# Designing a nanobody against a Nocardioides PqqD family protein

The nanobody covers a patch of its target, a PqqD family protein from Nocardioides, where helices bearing hydrophobic and acidic side chains lie beside glycine-containing loops. All structures and binding outcomes here are computed predictions, untested by experiment.

Target sequence: MTTYAIADDIAWVSREELDAGGLPVAYVAPLPHGPAVVLEGSACLVWLLVAQGGTLEEIVEEAAELAGLAPSEVAADVEVLLTDLVAMGVVRTQ

Starting nanobody: QVQLVESGGGLVQVGGSLRLSCVVSGSTYLLYDMGWYRQAPGKRREMVADINFAGITNYAGSVKGRFTISRDNAKKTSYLQMNNVKPEDTGVYYCRLLRLKTYWGQGTQVTVSS

In silico complex, binder last:
Amino acid sequence: MTTYAIADDIAWVSREELDAGGLPVAYVAPLPHGPAVVLEGSACLVWLLVAQGGTLEEIVEEAAELAGLAPSEVAADVEVLLTDLVAMGVVRTQ
Amino acid sequence: QVQLVESGGGLVQVGGSLRLSCVVSGSTYLLYDMGWYRQAPGKRREMVADINFAGITNYAGSVKGRFTISRDNAKKTSYLQMNNVKPEDTGVYYCRLLRLKTYWGQGTQVTVSS
């Protein structure tokens, strides 16, 4: 089965502290010289699910649970977002 | 093409209530944040409220306790319930959608009169 994970040579940090206010955010940078990408809010949440690693189905199930929806209602959206992150070079398939 | 259609703006008396709506069209995806920003004449556009796809909210201090953001994922709609409005709440309210980039609505005018 295809799994998704953070790509090789990516430095990243996330900030999820509610005390700081604002949306959760992940700062993601390909090393050594990639332009940094900022993933705010919902994009940060999906990034964190990918950071655990998993199949499309596993990521869809977790995203659906967070959204309070059935997996079938978010599956296409998760796949498109993962495809975009792969195209940006920050997520890889394995 | 993603489009955001705001509605519900208008004239409201001080202390009154108004509900703004923003419908996402052109895309059916849900893994995004929605939010409301406002701009008074001569001022910068400022954040009012945000809500992520999981329902977690964030509010500007000036509206906390008076405004409530919510979303209906089935209708792809965000709501801003404005209660106990003040003259300072007058401005153009913009719907924001954040996915990997930001999309803005055309704005809807809210005018608070005494």

Residues are numbered sequentially along each chain, without an antibody numbering scheme. Initially, the binder's CDR1 loop hydrogen-bonds to target Ser42 and Asp77. In CDR2, Phe53 rests against target Ser42, Leu45, Leu66 and Ala67, while in CDR3, Arg96 and Arg99 form salt bridges with target Glu40 and Asp77, respectively.

1. Is Asp33Leu a mutation I would regret ordering? Probably; predicted binding gets worse. Asp33 in CDR1 sits against target Gly41 and hydrogen-bonds to both the backbone and side chain of Ser42. The variant cannot be placed reliably on the target, plausibly because a leucine side chain can make neither bond.

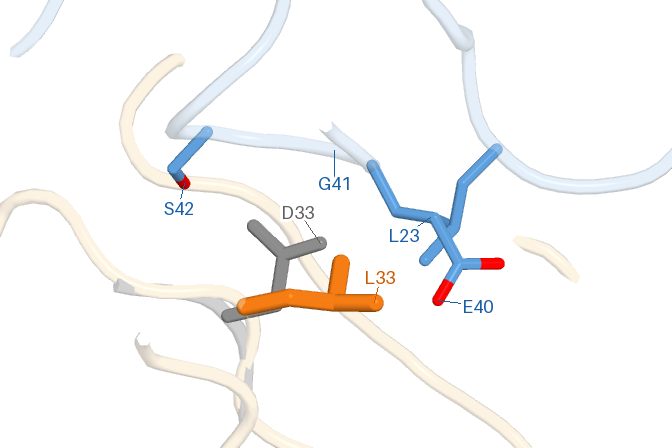
Asp33Leu laid onto the earlier pose near Gly41 and Ser42, with the old side chain gray, the new one orange and target residues blue. These views use one predicted model apiece and draw its polar contacts as dashes; the description keeps to bonds found in a majority of the models.

2. If Asn52Asp goes into the binder, is the complex more or less stable? More stable, by prediction. In CDR2, Asn52 only grazes target Ser42 and Leu45, whereas aspartate settles against both and Gly41. Binder Phe53 also reaches target Val46, and binder Ile56 meets target Leu23 and Pro24. A better-seated loop seems to outweigh the losses, which include the salt bridge from binder Arg96. The mutation is kept.

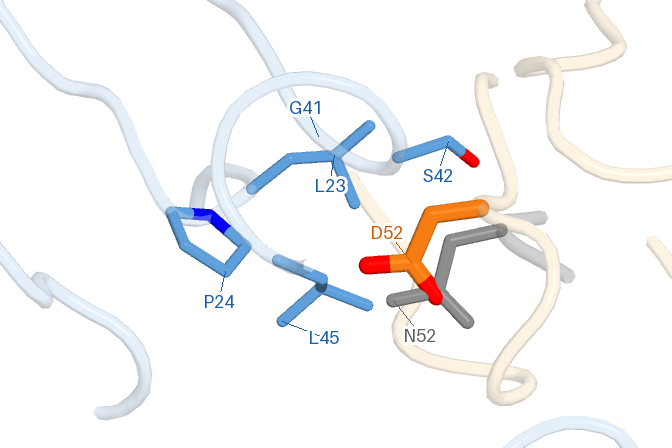
Asn52Asp beside target Gly41, Ser42 and Leu45.

3. Is binding worse or better with Leu30Phe + Asn58Ser? It is predicted to be better. In CDR1, Phe30 retains the contact with target Leu69 and the backbone hydrogen bond to Asp77, and its larger ring reaches Glu73. In CDR2, Ser58 hydrogen-bonds to the backbone of target Gly21, where asparagine uses Gly22. Either change could be responsible, and both carry forward.

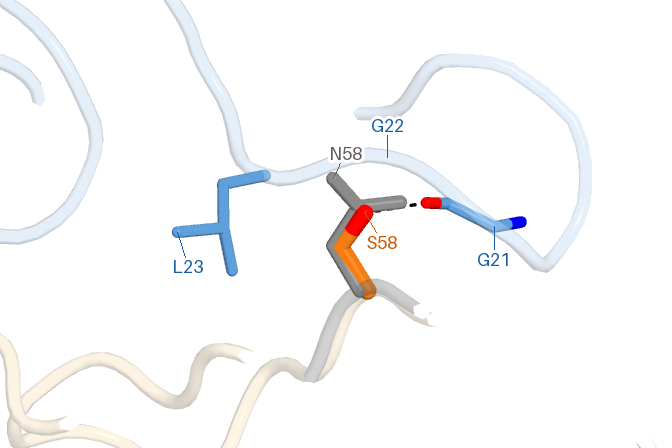
Asn58Ser beside target Gly21, Gly22 and Leu23.

4. Is the Phe30Asp + Asp33Trp + Ile51Lys variant a stronger binder? No, it is predicted to be far weaker, with no dependable binding pose. Asp30 puts negative charge near target Glu73 and Asp77, Trp33 replaces the small polar partner of target Ser42 with a bulky ring, and Lys51 adds charge at a CDR2 position that hardly meets the target. Any of these could do the damage.

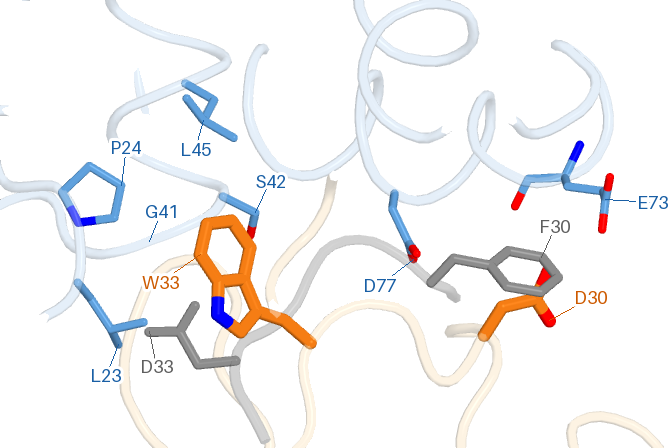
Asp33Trp and Phe30Asp with target Gly41, Ser42, Glu73 and Asp77.

5. Is Asp52Tyr + Ile56Met + Thr57Ser an improvement over the best design so far? No, it is a large step backward in predicted binding. Tyr52 leaves target Ser42 and Leu45 for Leu23 and Pro24, the former partners of binder Ile56. Met56 shifts to target Leu18, and Ser57 makes no lasting contact. The tyrosine may be too large to sit where aspartate does, though its effect is not isolated.

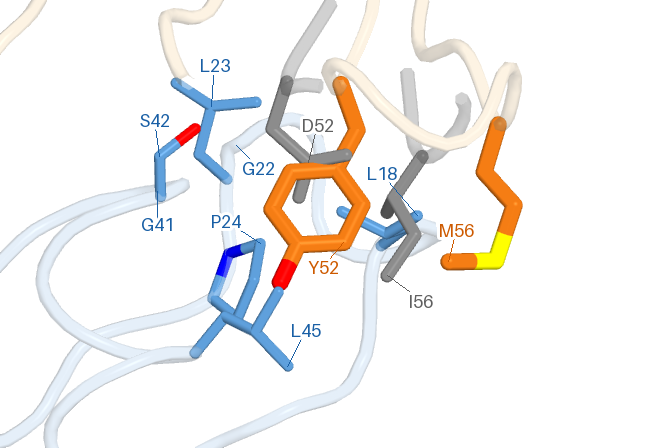
Asp52Tyr and Ile56Met with target Leu18, Leu23, Pro24 and Ser42.

6. Could you help me understand how Ile51Leu affects recognition of the target? Predicted recognition suffers badly. Both side chains merely brush target Leu23, so direct contacts do not explain it. Binder Phe53 loses target Val46, binder Ile56 loses target Leu23, and the backbone of binder Asp33 loses its hydrogen bond to target Ser42. Position 51 may therefore help shape the surrounding loops.

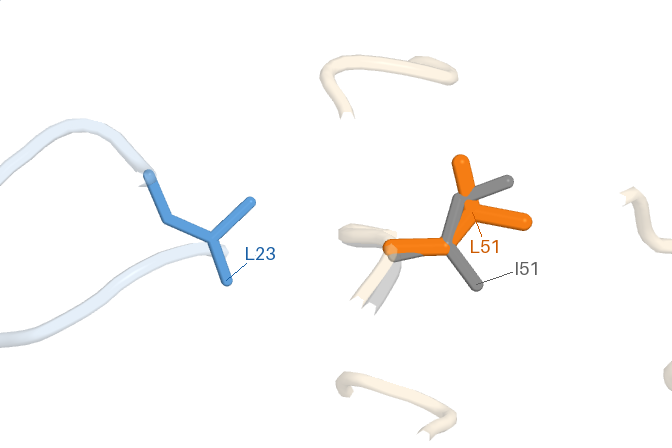
Ile51Leu near target Leu23.

7. Would I regret ordering Arg99Gln? Not really; predicted binding is about unchanged. Glutamine gives up the arginine's salt bridge to target Asp77 and its contact with Leu81, while binder Tyr29 and Leu31 pick up target Ala76 and Val74. The salt bridge appears dispensable, but without a gain the best design so far retains Arg99.

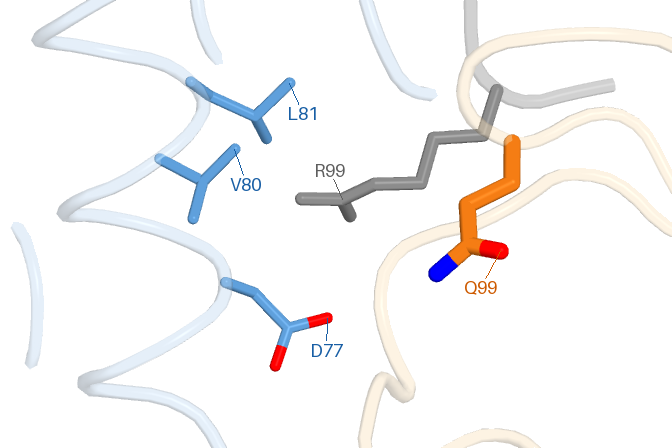
Arg99Gln with target Asp77, Val80 and Leu81.

8. With Leu31Glu + Asp50Leu + Arg99Lys, is the complex more or less stable? Much less stable in the prediction, which finds no convincing pose. Binder Leu31 lies against target Asp77, Val78 and Leu81, so glutamate there would face both a like charge and hydrophobic neighbors. That is a likely cause, although the changes to binder Asp50, beside target Leu23, and to the salt-bridging Arg99 may contribute.

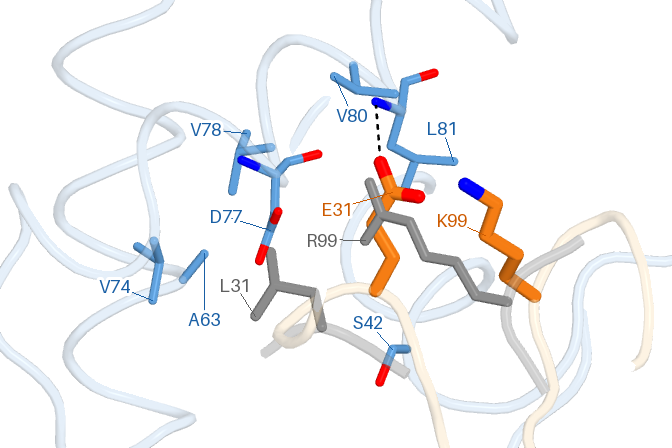
Leu31Glu and Arg99Lys with target Val74, Asp77, Val78 and Leu81.

9. Does Arg96Thr + Lys101Tyr make binding worse or better? Worse, as modelled. Neither CDR3 position holds a steady contact with the target before or after. Elsewhere, binder Ser58 loses its hydrogen bond to target Gly21 and binder Asp52 gains target Leu23, but these shifts do not clearly explain the decline.

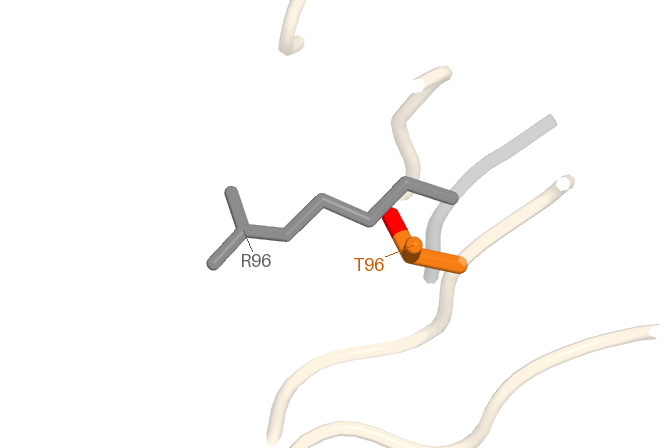
Arg96Thr, with no target residue close enough to be drawn.

10. Does Ile51Thr + Arg96Thr + Arg99Phe give a stronger binder? Yes, it is predicted to be far stronger. Phe99 trades the salt bridge for packing across target Asp77, Val80 and Leu81, a partly hydrophobic helix face that should suit an aromatic ring. Binder Phe53 gains target Ala63, and CDR1 gains target Val74 and Ala76 while releasing Leu81. Thr51 still only skims target Leu23, and Thr96 stays off the interface. Unlike leucine, threonine keeps isoleucine's branch near the backbone, which may matter at position 51. Phe99 is the most visible explanation, but the credit cannot be divided. All three carry forward.

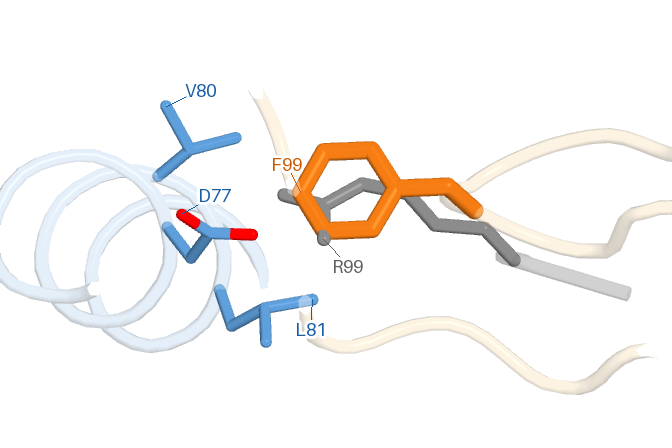
Arg99Phe with target Asp77, Val80 and Leu81.

11. Does Thr57Ser + Phe99Met improve on the best design so far? No, predicted binding takes a step backward. Methionine holds none of the ring's contacts with target Asp77, Val80 and Leu81, and binder Leu100 loses target Val80. Position 57 stays marginal to the interface. Hydrophobicity alone may be insufficient at position 99, though the serine could share the blame.

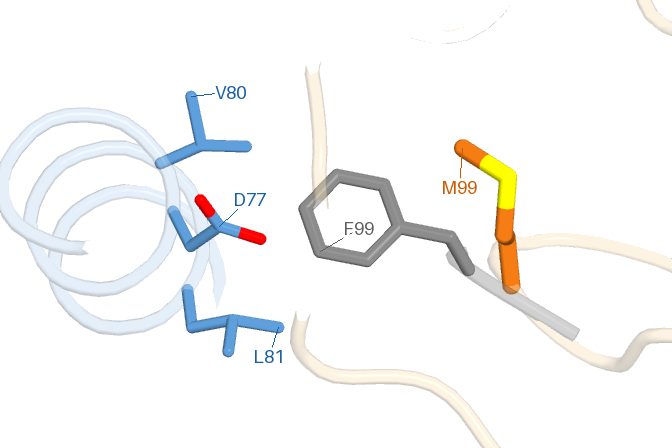
Phe99Met with target Asp77, Val80 and Leu81.

12. What does Thr51Asp + Phe99Gly do to recognition of the target? Recognition is predicted to suffer severely, and no trustworthy pose emerges. Glycine removes the side chain covering target Asp77, Val80 and Leu81, while aspartate brings charge to a binder position already sensitive to a mild substitution. Either or both could account for the result.

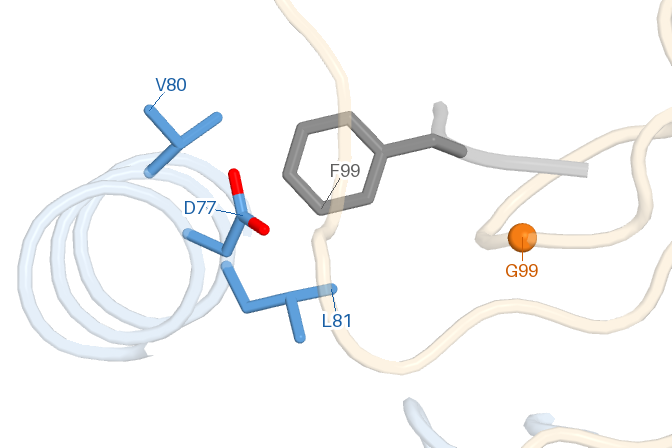
Phe99Gly with target Asp77, Val80 and Leu81.

13. Is Tyr29Leu + Phe30Leu + Ala54Arg an order I would regret? Probably; predicted binding gets much worse. In CDR1, Leu29 keeps target Asp77 but loses the tyrosine's reach to Ala76 and Val80, while Leu30 retains the phenylalanine's partners. Arg54 in CDR2 presses against target Leu45 and Leu66, which alanine scarcely touches. Binder Tyr32 and Asp33 lose hydrogen bonds to target Ser42 as binder Leu31 gains one, suggesting that the combination shifts CDR1.

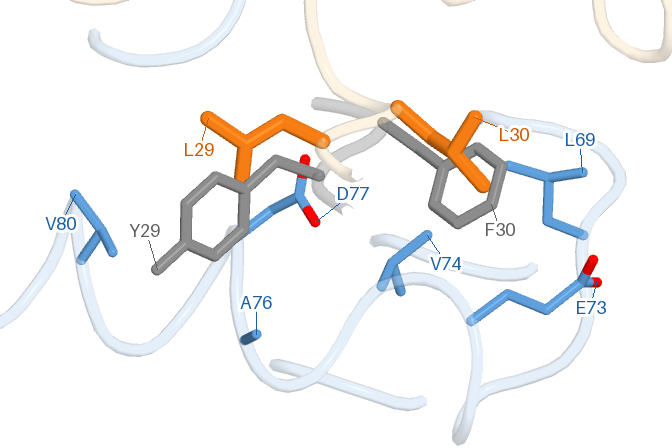
Phe30Leu and Tyr29Leu with target Leu69, Glu73, Ala76, Asp77 and Val80.

14. If the binder carries Ala54Ser + Ser58Asn, is the complex more or less stable? It is expected to be far less stable. Ser54 meets target Leu66, and Asn58 lies against target Gly21 and Gly22 instead of Gly22 and Leu23. Despite some new contacts, binder Tyr29 loses target Ala76 and Val80, and binder Phe53 loses target Val46. Small CDR2 changes may thus disturb aromatic packing across the interface.

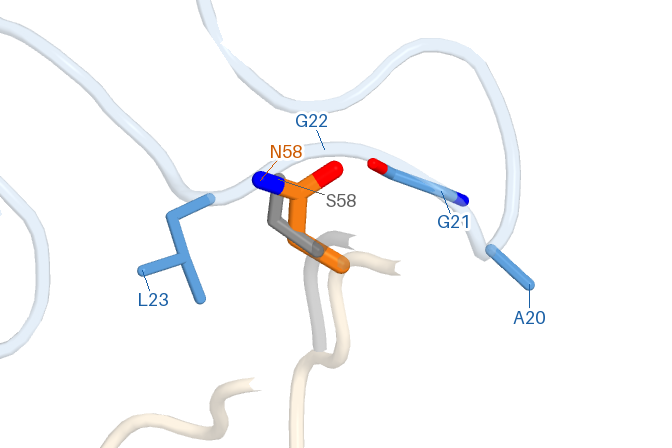
Ser58Asn beside target Gly21, Gly22 and Leu23.

15. Is binding worse or better with Ala54Ile + Phe99Tyr? Far worse, according to the prediction. Ile54 packs against target Leu45 and Leu66, while Tyr99 leaves target Asp77 and hydrogen-bonds to Asp84 and the backbone of Val80. Meanwhile, binder Phe53 loses target Val46 and Ala63. The isoleucine may crowd its neighbor out of position, and the added hydrogen bonds do not rescue the pair.

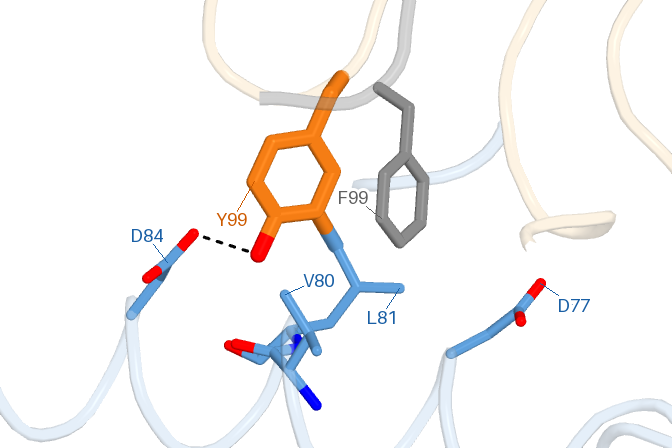
Phe99Tyr with target Asp77, Val80, Leu81 and Asp84.

16. Is the Ala54Gln variant a stronger binder? No, it is computed to be much weaker, and its placement on the target is uncertain. This mutation isolates position 54, where alanine lies lightly beside target Leu45 and Leu66. Together with the arginine, serine and isoleucine variants, it suggests that there is little room for more than a methyl group.

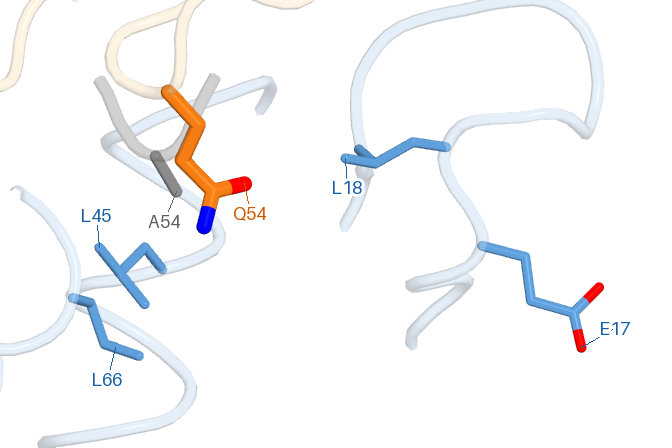
Ala54Gln with target Glu17, Leu18, Leu45 and Leu66.

17. Is Asp52Gly an improvement over the best design so far? No, it is a major setback for predicted binding. Glycine abandons the packing against target Gly41, Ser42 and Leu45. Binder Tyr32 also loses its backbone hydrogen bond to target Ser42, and binder Tyr29 loses target Ala76 and Val80. The aspartate probably helps seat both loops, and glycine's flexibility may add to the cost.

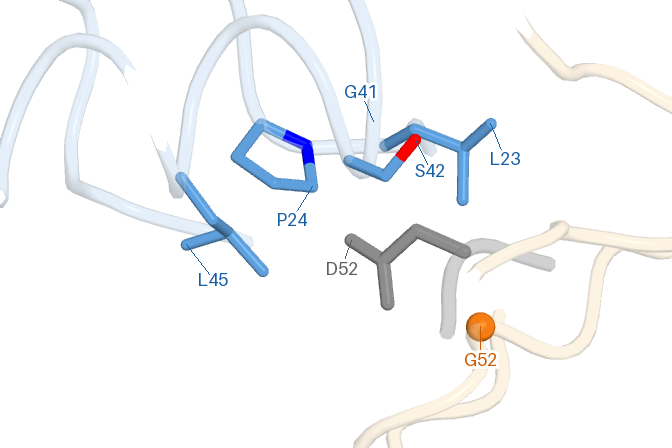
Asp52Gly with target Leu23, Gly41, Ser42 and Leu45.

The best design overall is variant 10, which carries Leu30Phe + Ile51Thr + Asn52Asp + Asn58Ser + Arg96Thr + Arg99Phe. Its interface is modelled with confidence, and it is predicted to bind far better than the starting nanobody.

Final sequence: QVQLVESGGGLVQVGGSLRLSCVVSGSTYFLYDMGWYRQAPGKRREMVADTDFAGITSYAGSVKGRFTISRDNAKKTSYLQMNNVKPEDTGVYYCTLLFLKTYWGQGTQVTVSS

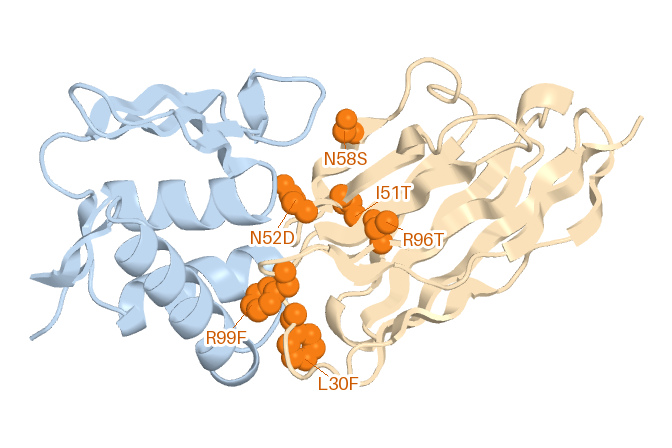
The whole final complex, with the target pale blue, the binder pale orange and side chains that differ from the start as orange spheres.

The predictions favor a compact polar center flanked by hydrophobic packing. Around target Gly41 and Ser42, they favor binder Asp33 for hydrogen bonding and Asp52 for close fit. Next to these, binder Phe53 covers target Leu45, Val46, Ala63, Leu66 and Ala67, although no variant tests its replacement. Along the target stretch from Glu73 to Asp84, the favored design has aromatic Tyr29, Phe30 and Phe99, supported by Leu31 and Leu100. Binder Ile56 and the small Ser58 meet the target loop around Leu23. The evidence for these flanking choices comes mostly from combined mutations.

The predictions disfavor leucine or tryptophan at binder position 33, glycine or tyrosine at 52, and enlarging Ala54. They also appear to disfavor acidic residues at 30 and 31, near target Asp77. At 51 they favor the beta-branched isoleucine or threonine, and at 99 the best result comes with phenylalanine lying against the helix, with no salt bridge required.